User: A glutamate sits on a strand of this YlxP-like protein from Clostridiaceae, with its side chain and backbone both open to a partner. How does this 90-residue minibinder meet it?

Target: MIHEGVAVLTFRVAYVHSLKEKRSIVSSMKSKVRSKYNVSVIEADHQDVHQSIVLALSVISTSKDMVESTLQNITEFLLQQFDVELMGEEYYRENY

Starting binder: MSRYRRLRRVLQAAADSRYEEARDLLLEAVDEYKKEFDSSEERQYFRVVVRSRASRLRFRAENMGAEQRAALLALADLFEEEGRKVAAGQ

The two are predicted to dock like this:
Amino acid sequence: MIHEGVAVLTFRVAYVHSLKEKRSIVSSMKSKVRSKYNVSVIEADHQDVHQSIVLALSVISTSKDMVESTLQNITEFLLQQFDVELMGEEYYRENY
Amino acid sequence: MSRYRRLRRVLQAAADSRYEEARDLLLEAVDEYKKEFDSSEERQYFRVVVRSRASRLRFRAENMGAEQRAALLALADLFEEEGRKVAAGQ
């Protein structure tokens, strides 16, 4: 059985005052996640909002526990690596 | 570092199946955060944050057996209840 997990994470970045600066942070967040985890990651919304970042992540595995742990590890990794506040978390799962 | 790092300690205790400690840490954290808030906006923000953390607990609960699932769901409900109380000025 194949398990899929999706997380939609909303971050606040209070110190950012331009879209250029925000886009640099988003690019770095996506790059660091991709370099450490086997996941798909995109900026899913708020592309034109200076102080808000919405990332979507997708993970597949034959282990439902691995899907859950990977999504939570990515969330904590991002909080550790970046000066951001986690404002929202939405989780979705499917089996195939 | 996140303004809400006290909530991370709550989640860590829950992850270690120390649910009574997690409950106590949450209530302590709420009392401390209430001292820091200067506005209705900060209180509403806090409610948003704790609903987020409740979502994480509920997602984990889906993988757990009956006893751990019930404990995680009860903690998630407590996060939301404390958020509602703080947002209401309580």

Expert: The binder's third helix lies along that strand, reaching target E89 with S52, R53, S55 and R56, while its N-terminal loop meets target E85. Every structure and outcome here is a computational prediction, with no assay behind it. Each round is compared with the incumbent, the best design so far.

User: What happens with V49F and S55M?

Expert: The pair ranks far worse. Binder V49 rests on target M87, and S55 hydrogen-bonds to the target's E89 backbone. Larger side chains may crowd the strand, but no reliable pose emerges, and neither substitution can be singled out.

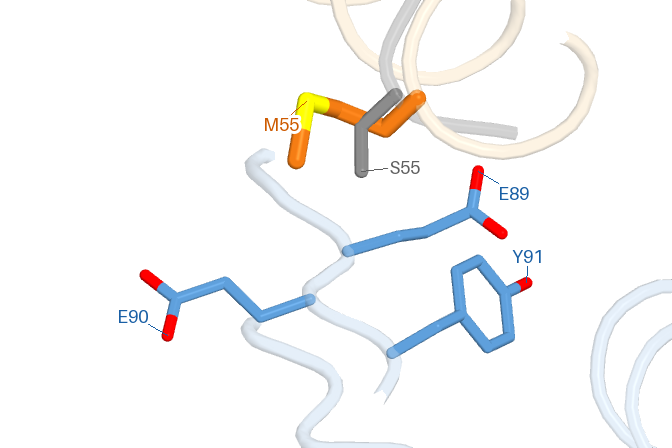
S55M near target E89, E90 and Y91, with the old side chain gray, the new one orange and target residues blue. Each close-up shows one of several predicted models, with close polar atoms joined by dashes; some don't hold up in repeat predictions, and the text doesn't count them.

User: What about R8Q?

Expert: It underperforms in silico. In the binder's first helix, R8 forms a salt bridge with target E76. Neutral glutamine only grazes that acid, suggesting the charge matters.

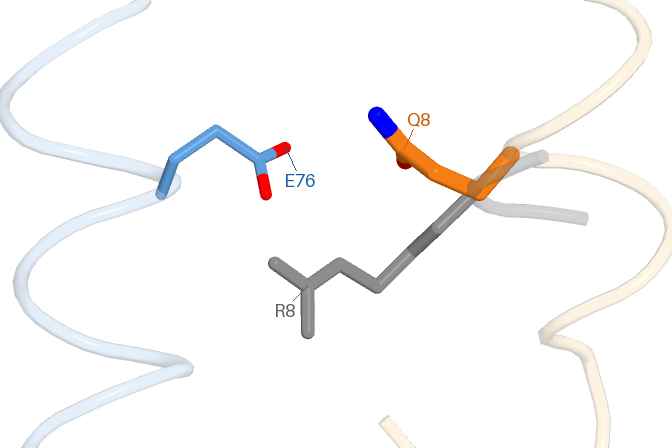
R8Q beside target E76.

User: And Y4K?

Expert: That is a predicted loss. In the binder's opening loop, tyrosine brushes target E85, whereas lysine hydrogen-bonds to the target's V84 backbone. Binder Y45 and V48 gain packing as V49 loses its contact with target M87. These shifts don't clearly explain the result.

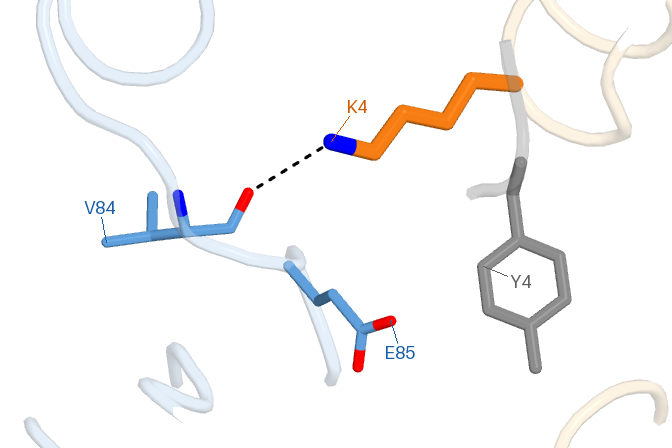
Y4K near target V84 and E85.

User: How do V48K and S55N fare?

Expert: They rank better and are carried forward. Binder position 48 still only skims target M87, and N55 keeps serine's hydrogen bond to the target's E89 backbone. Binder E62 gains packing against target R93, but neither substitution can claim the credit.

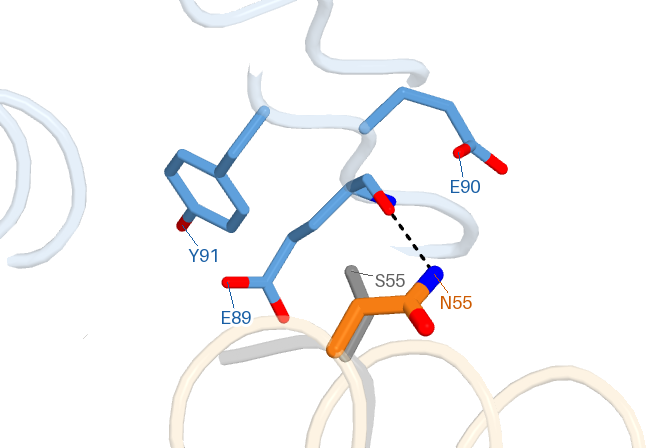
S55N near target E89, E90 and Y91.

User: What of S2Y, R3E and N55M together?

Expert: The calculation strongly disfavors them and yields no dependable pose. Binder S2 and R3 adjoin target E85, which an added glutamate might repel, and methionine lacks asparagine's hydrogen-bonding side chain. Both designs with M55 fare badly, though neither isolates it.

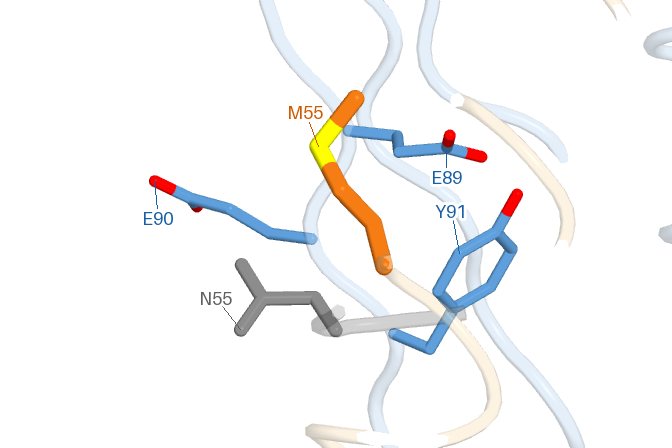
N55M near target E89, E90 and Y91.

User: What does N63S do?

Expert: It makes the design less likely to bind, by the model. At the end of the third helix, N63 hydrogen-bonds to target D65, R93 and the K64 backbone. Serine seems too short to keep these bonds, and binder E62 also loses its packing on target R93.

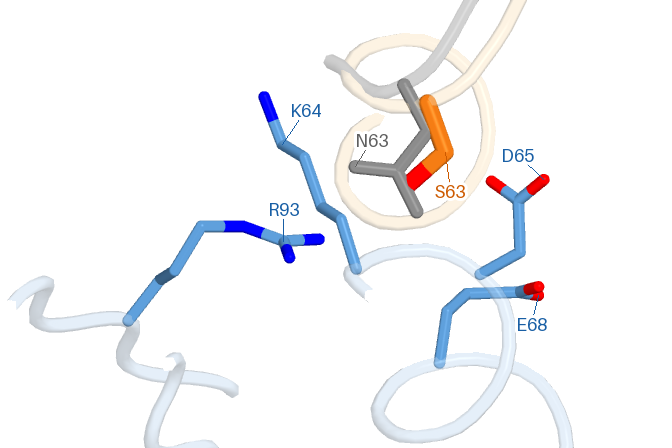
N63S among target K64, D65, E68 and R93.

User: And Y45D?

Expert: It outperforms the incumbent by a wide margin in silico and takes its place. Like tyrosine, aspartate lies against target M87, but it adds a salt bridge with target R12. That charge pairing probably explains the gain.

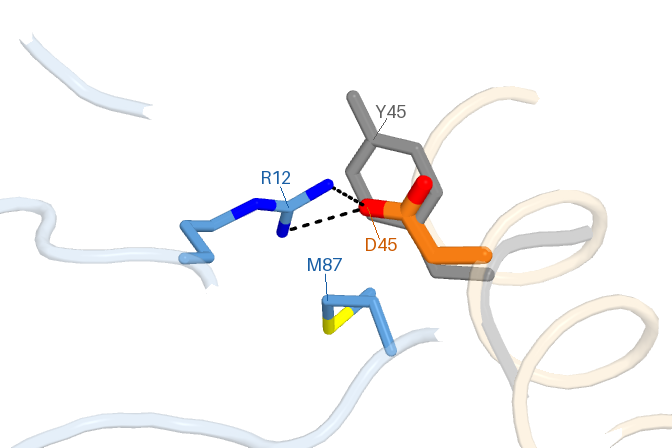
Y45D beside target R12 and M87.

User: How does R53M compare?

Expert: It brings a large predicted loss. Binder R53 packs against target L86, hydrogen-bonds to its backbone and pairs with target E89. Methionine keeps only a faint touch on E89. Binder S2 and R3 also release target E85, and R56 leaves target Y91, so R53 appears to steady the wider interface.

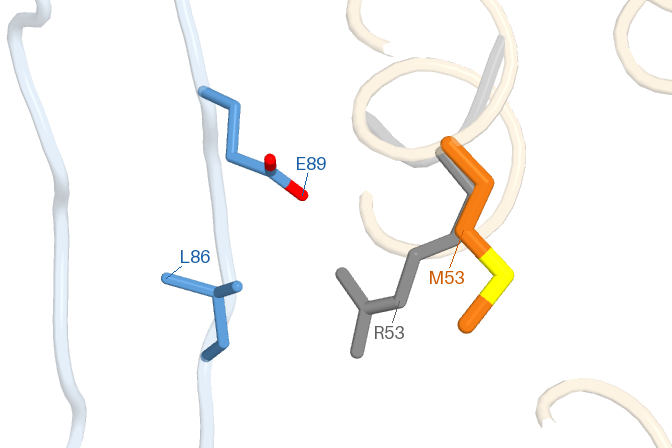
R53M beside target L86 and E89.

User: What if N63S comes with M64R?

Expert: The combination ranks worse. Binder position 64, in a loop and previously without a lasting contact, now forms salt bridges with target D65 and E68. Serine touches target K64 but lacks asparagine's hydrogen bonds, which the new bridges apparently cannot replace.

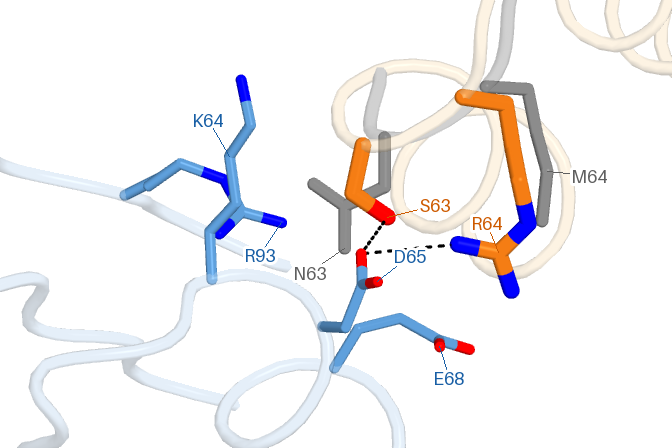
N63S and M64R near target K64, D65, E68 and R93.

User: What about M1H?

Expert: The ranking is essentially unchanged, so the incumbent stays. At the binder's tip, methionine and histidine alike only graze target D83 and E85.

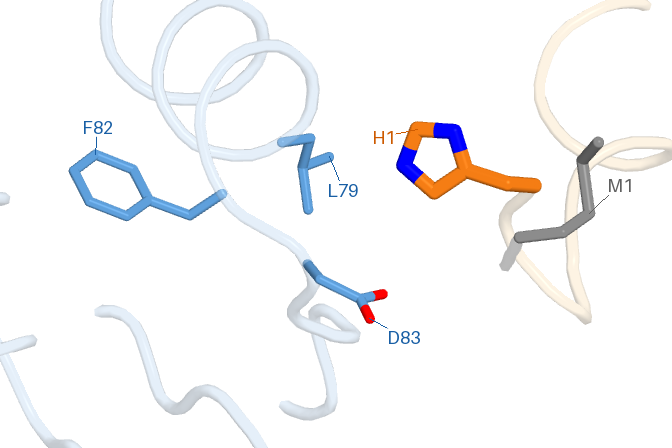
M1H near target L79, F82 and D83.

User: And R47E, S52A and R53M?

Expert: This design is much less likely to bind, by the model. Binder position 47 makes no stable contact either way. A52 still packs against target G88 and E89 but loses serine's hydrogen bonds, while M53 again gives up arginine's contacts and the opening loop releases target E85. R53M is costly alone, so alanine's share is unclear.

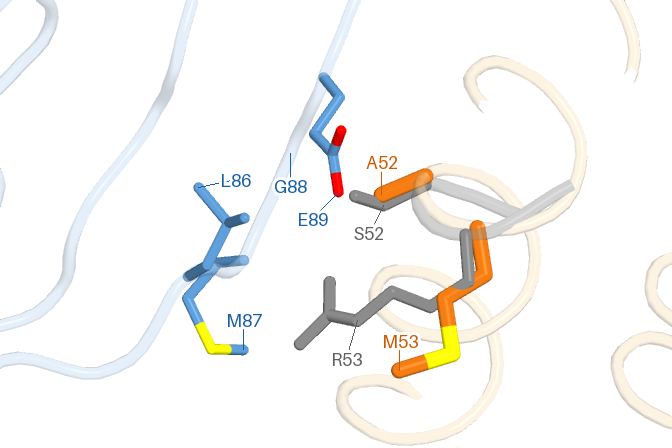
S52A and R53M along target L86, M87, G88 and E89.

User: How do R3F and R56H do?

Expert: They underperform badly in silico, with no trustworthy pose. Binder R3 bonds to target E85 through its backbone, while R56 bridges target E76 and E89 and lies against Y91. Shorter, mostly neutral histidine probably cannot span those acids, though R3F may contribute.

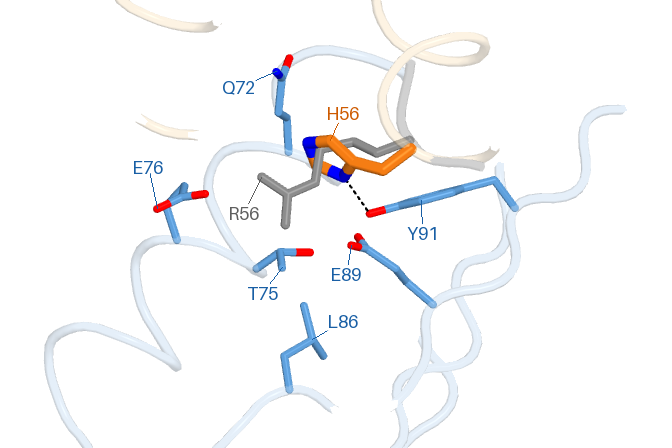
R56H among target Q72, T75, E76, L86, E89 and Y91.

User: What comes of M1G, A15V and V50A?

Expert: The calculation favors them, and all three join the incumbent. Where methionine made only glancing contact, G1 hydrogen-bonds through its backbone to target D83 and V84. Binder S2 now holds target E85 by its backbone instead, and N55 loses a bond to target E90. Binder V15 brushes target Q72, while position 50 stays off the interface. Glycine's flexibility may let the tip settle, but its effect is not isolated.

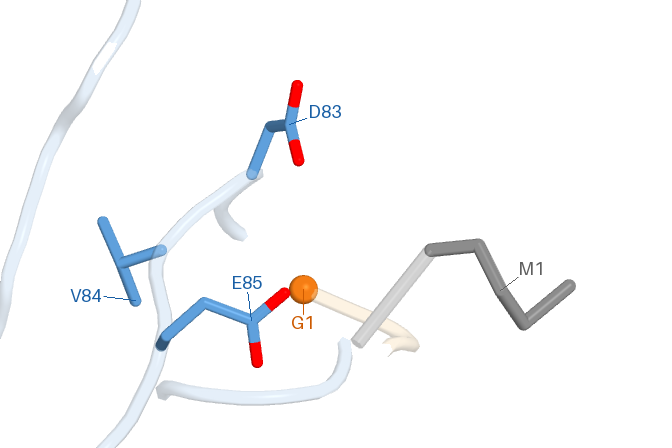
M1G near target D83, V84 and E85, with the old binder laid onto the new pose.

User: And D45K with R60Q?

Expert: They rank far worse. Binder K45 still contacts target M87 but puts a positive charge beside target R12. Q60 trades a salt bridge with target E68 for a hydrogen bond to Q72, and binder S2 and R3 lose their backbone bonds to target E85. Repulsion at 45 would fit the Y45D result, though either substitution could hurt.

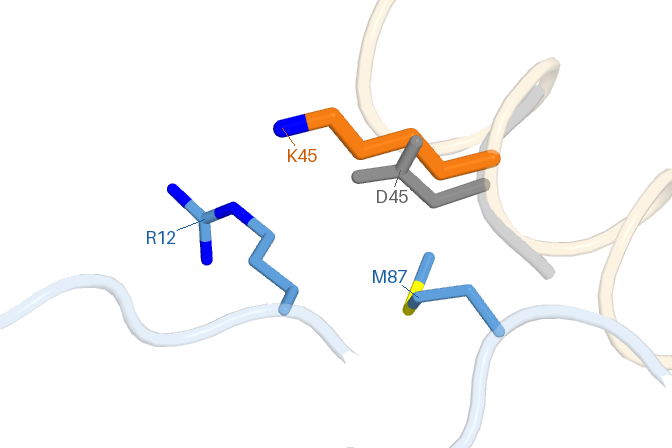
D45K beside target R12 and M87.

User: What about Y4H and S52V?

Expert: The predicted loss is large, and no pose can be trusted. Binder Y4 lightly touches target E85 and M87, while S52 sits against target G88 and hydrogen-bonds to E89. Branched valine has no hydroxyl and may crowd the strand, but Y4H could share the blame.

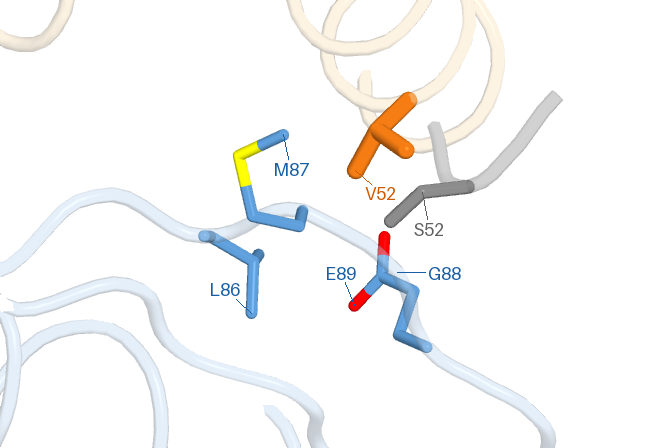
S52V along target L86, M87, G88 and E89.

User: How does R60K fare?

Expert: It ranks about level and is not adopted. Lysine keeps arginine's packing and salt bridge with target E68, so either positive side chain seems to serve.

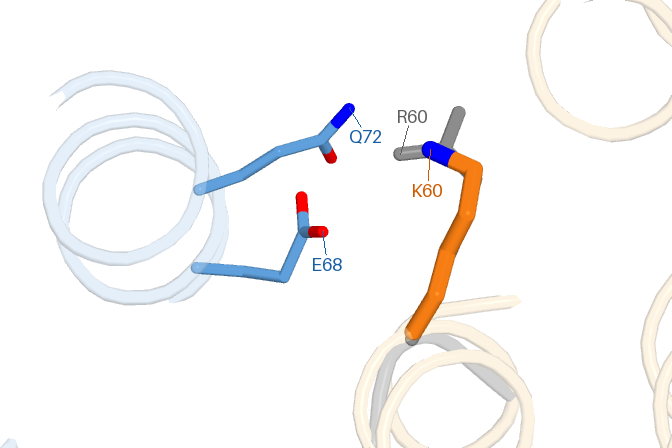
R60K near target E68 and Q72.

User: And R56M with N63D?

Expert: The calculation heavily disfavors the pair and finds no convincing pose. Methionine cannot make binder R56's salt bridges with target E76 and E89. Aspartate replaces the amide that bonds to the target's K64 backbone with a charge near target D65 and E68. Either could be responsible.

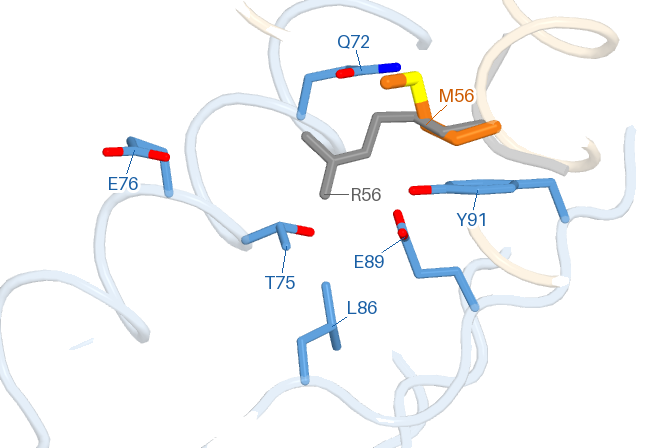
R56M among target Q72, T75, E76, L86, E89 and Y91.

User: What does R3K do?

Expert: It makes little difference in silico, and the incumbent stands. The bond to target E85 comes from the binder's backbone, which lysine preserves. Binder N55 regains its bond to target E90 without evident benefit.

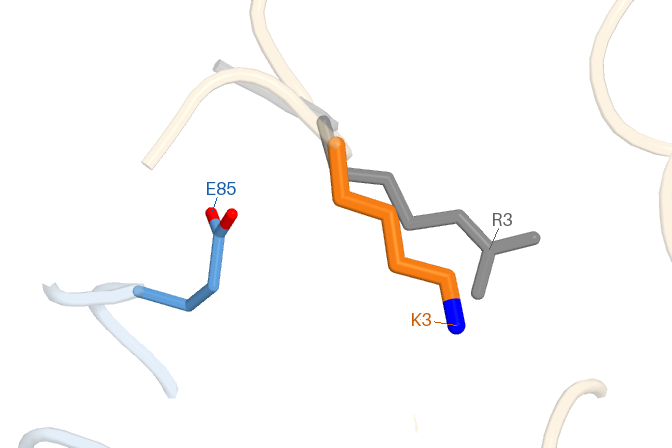
R3K beside target E85.

User: Which design comes out best?

Expert: The one carrying M1G, A15V, Y45D, V48K, V50A and S55N. It ranks far better than the start, and its predicted interface is confident.

Final binder: GSRYRRLRRVLQAAVDSRYEEARDLLLEAVDEYKKEFDSSEERQDFRKVARSRANRLRFRAENMGAEQRAALLALADLFEEEGRKVAAGQ

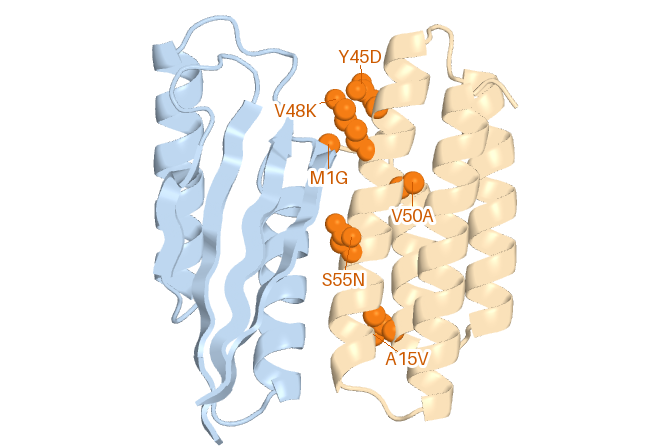
The whole final complex, with the target pale blue, the binder pale orange and side chains that differ from the start as orange spheres.

User: What does this target want from a binder?

Expert: The predictions favor positive side chains facing its acids: binder R53 at target E89, R56 between E76 and E89, R8 at E76, and arginine or lysine at binder 60 against E68. Opposite target R12, they favor an acid, binder D45.

They also favor hydrogen bonds to the target's backbone, from small polar S52 and N55 along the strand and from N63 at target K64. In the best design, the binder's first three residues hold target D83 to E85 through their own backbone. Binder V49 covers target M87 and F59 lies against L71 and Y91, although F59 is never varied.

The calculation disfavors removing the charge at binder 8 or 53, shortening N63, and lysine at 4. On the weaker evidence of combined substitutions, it also argues against a positive charge at 45, losing R56, and bulkier nonpolar side chains at 49, 52 or 55.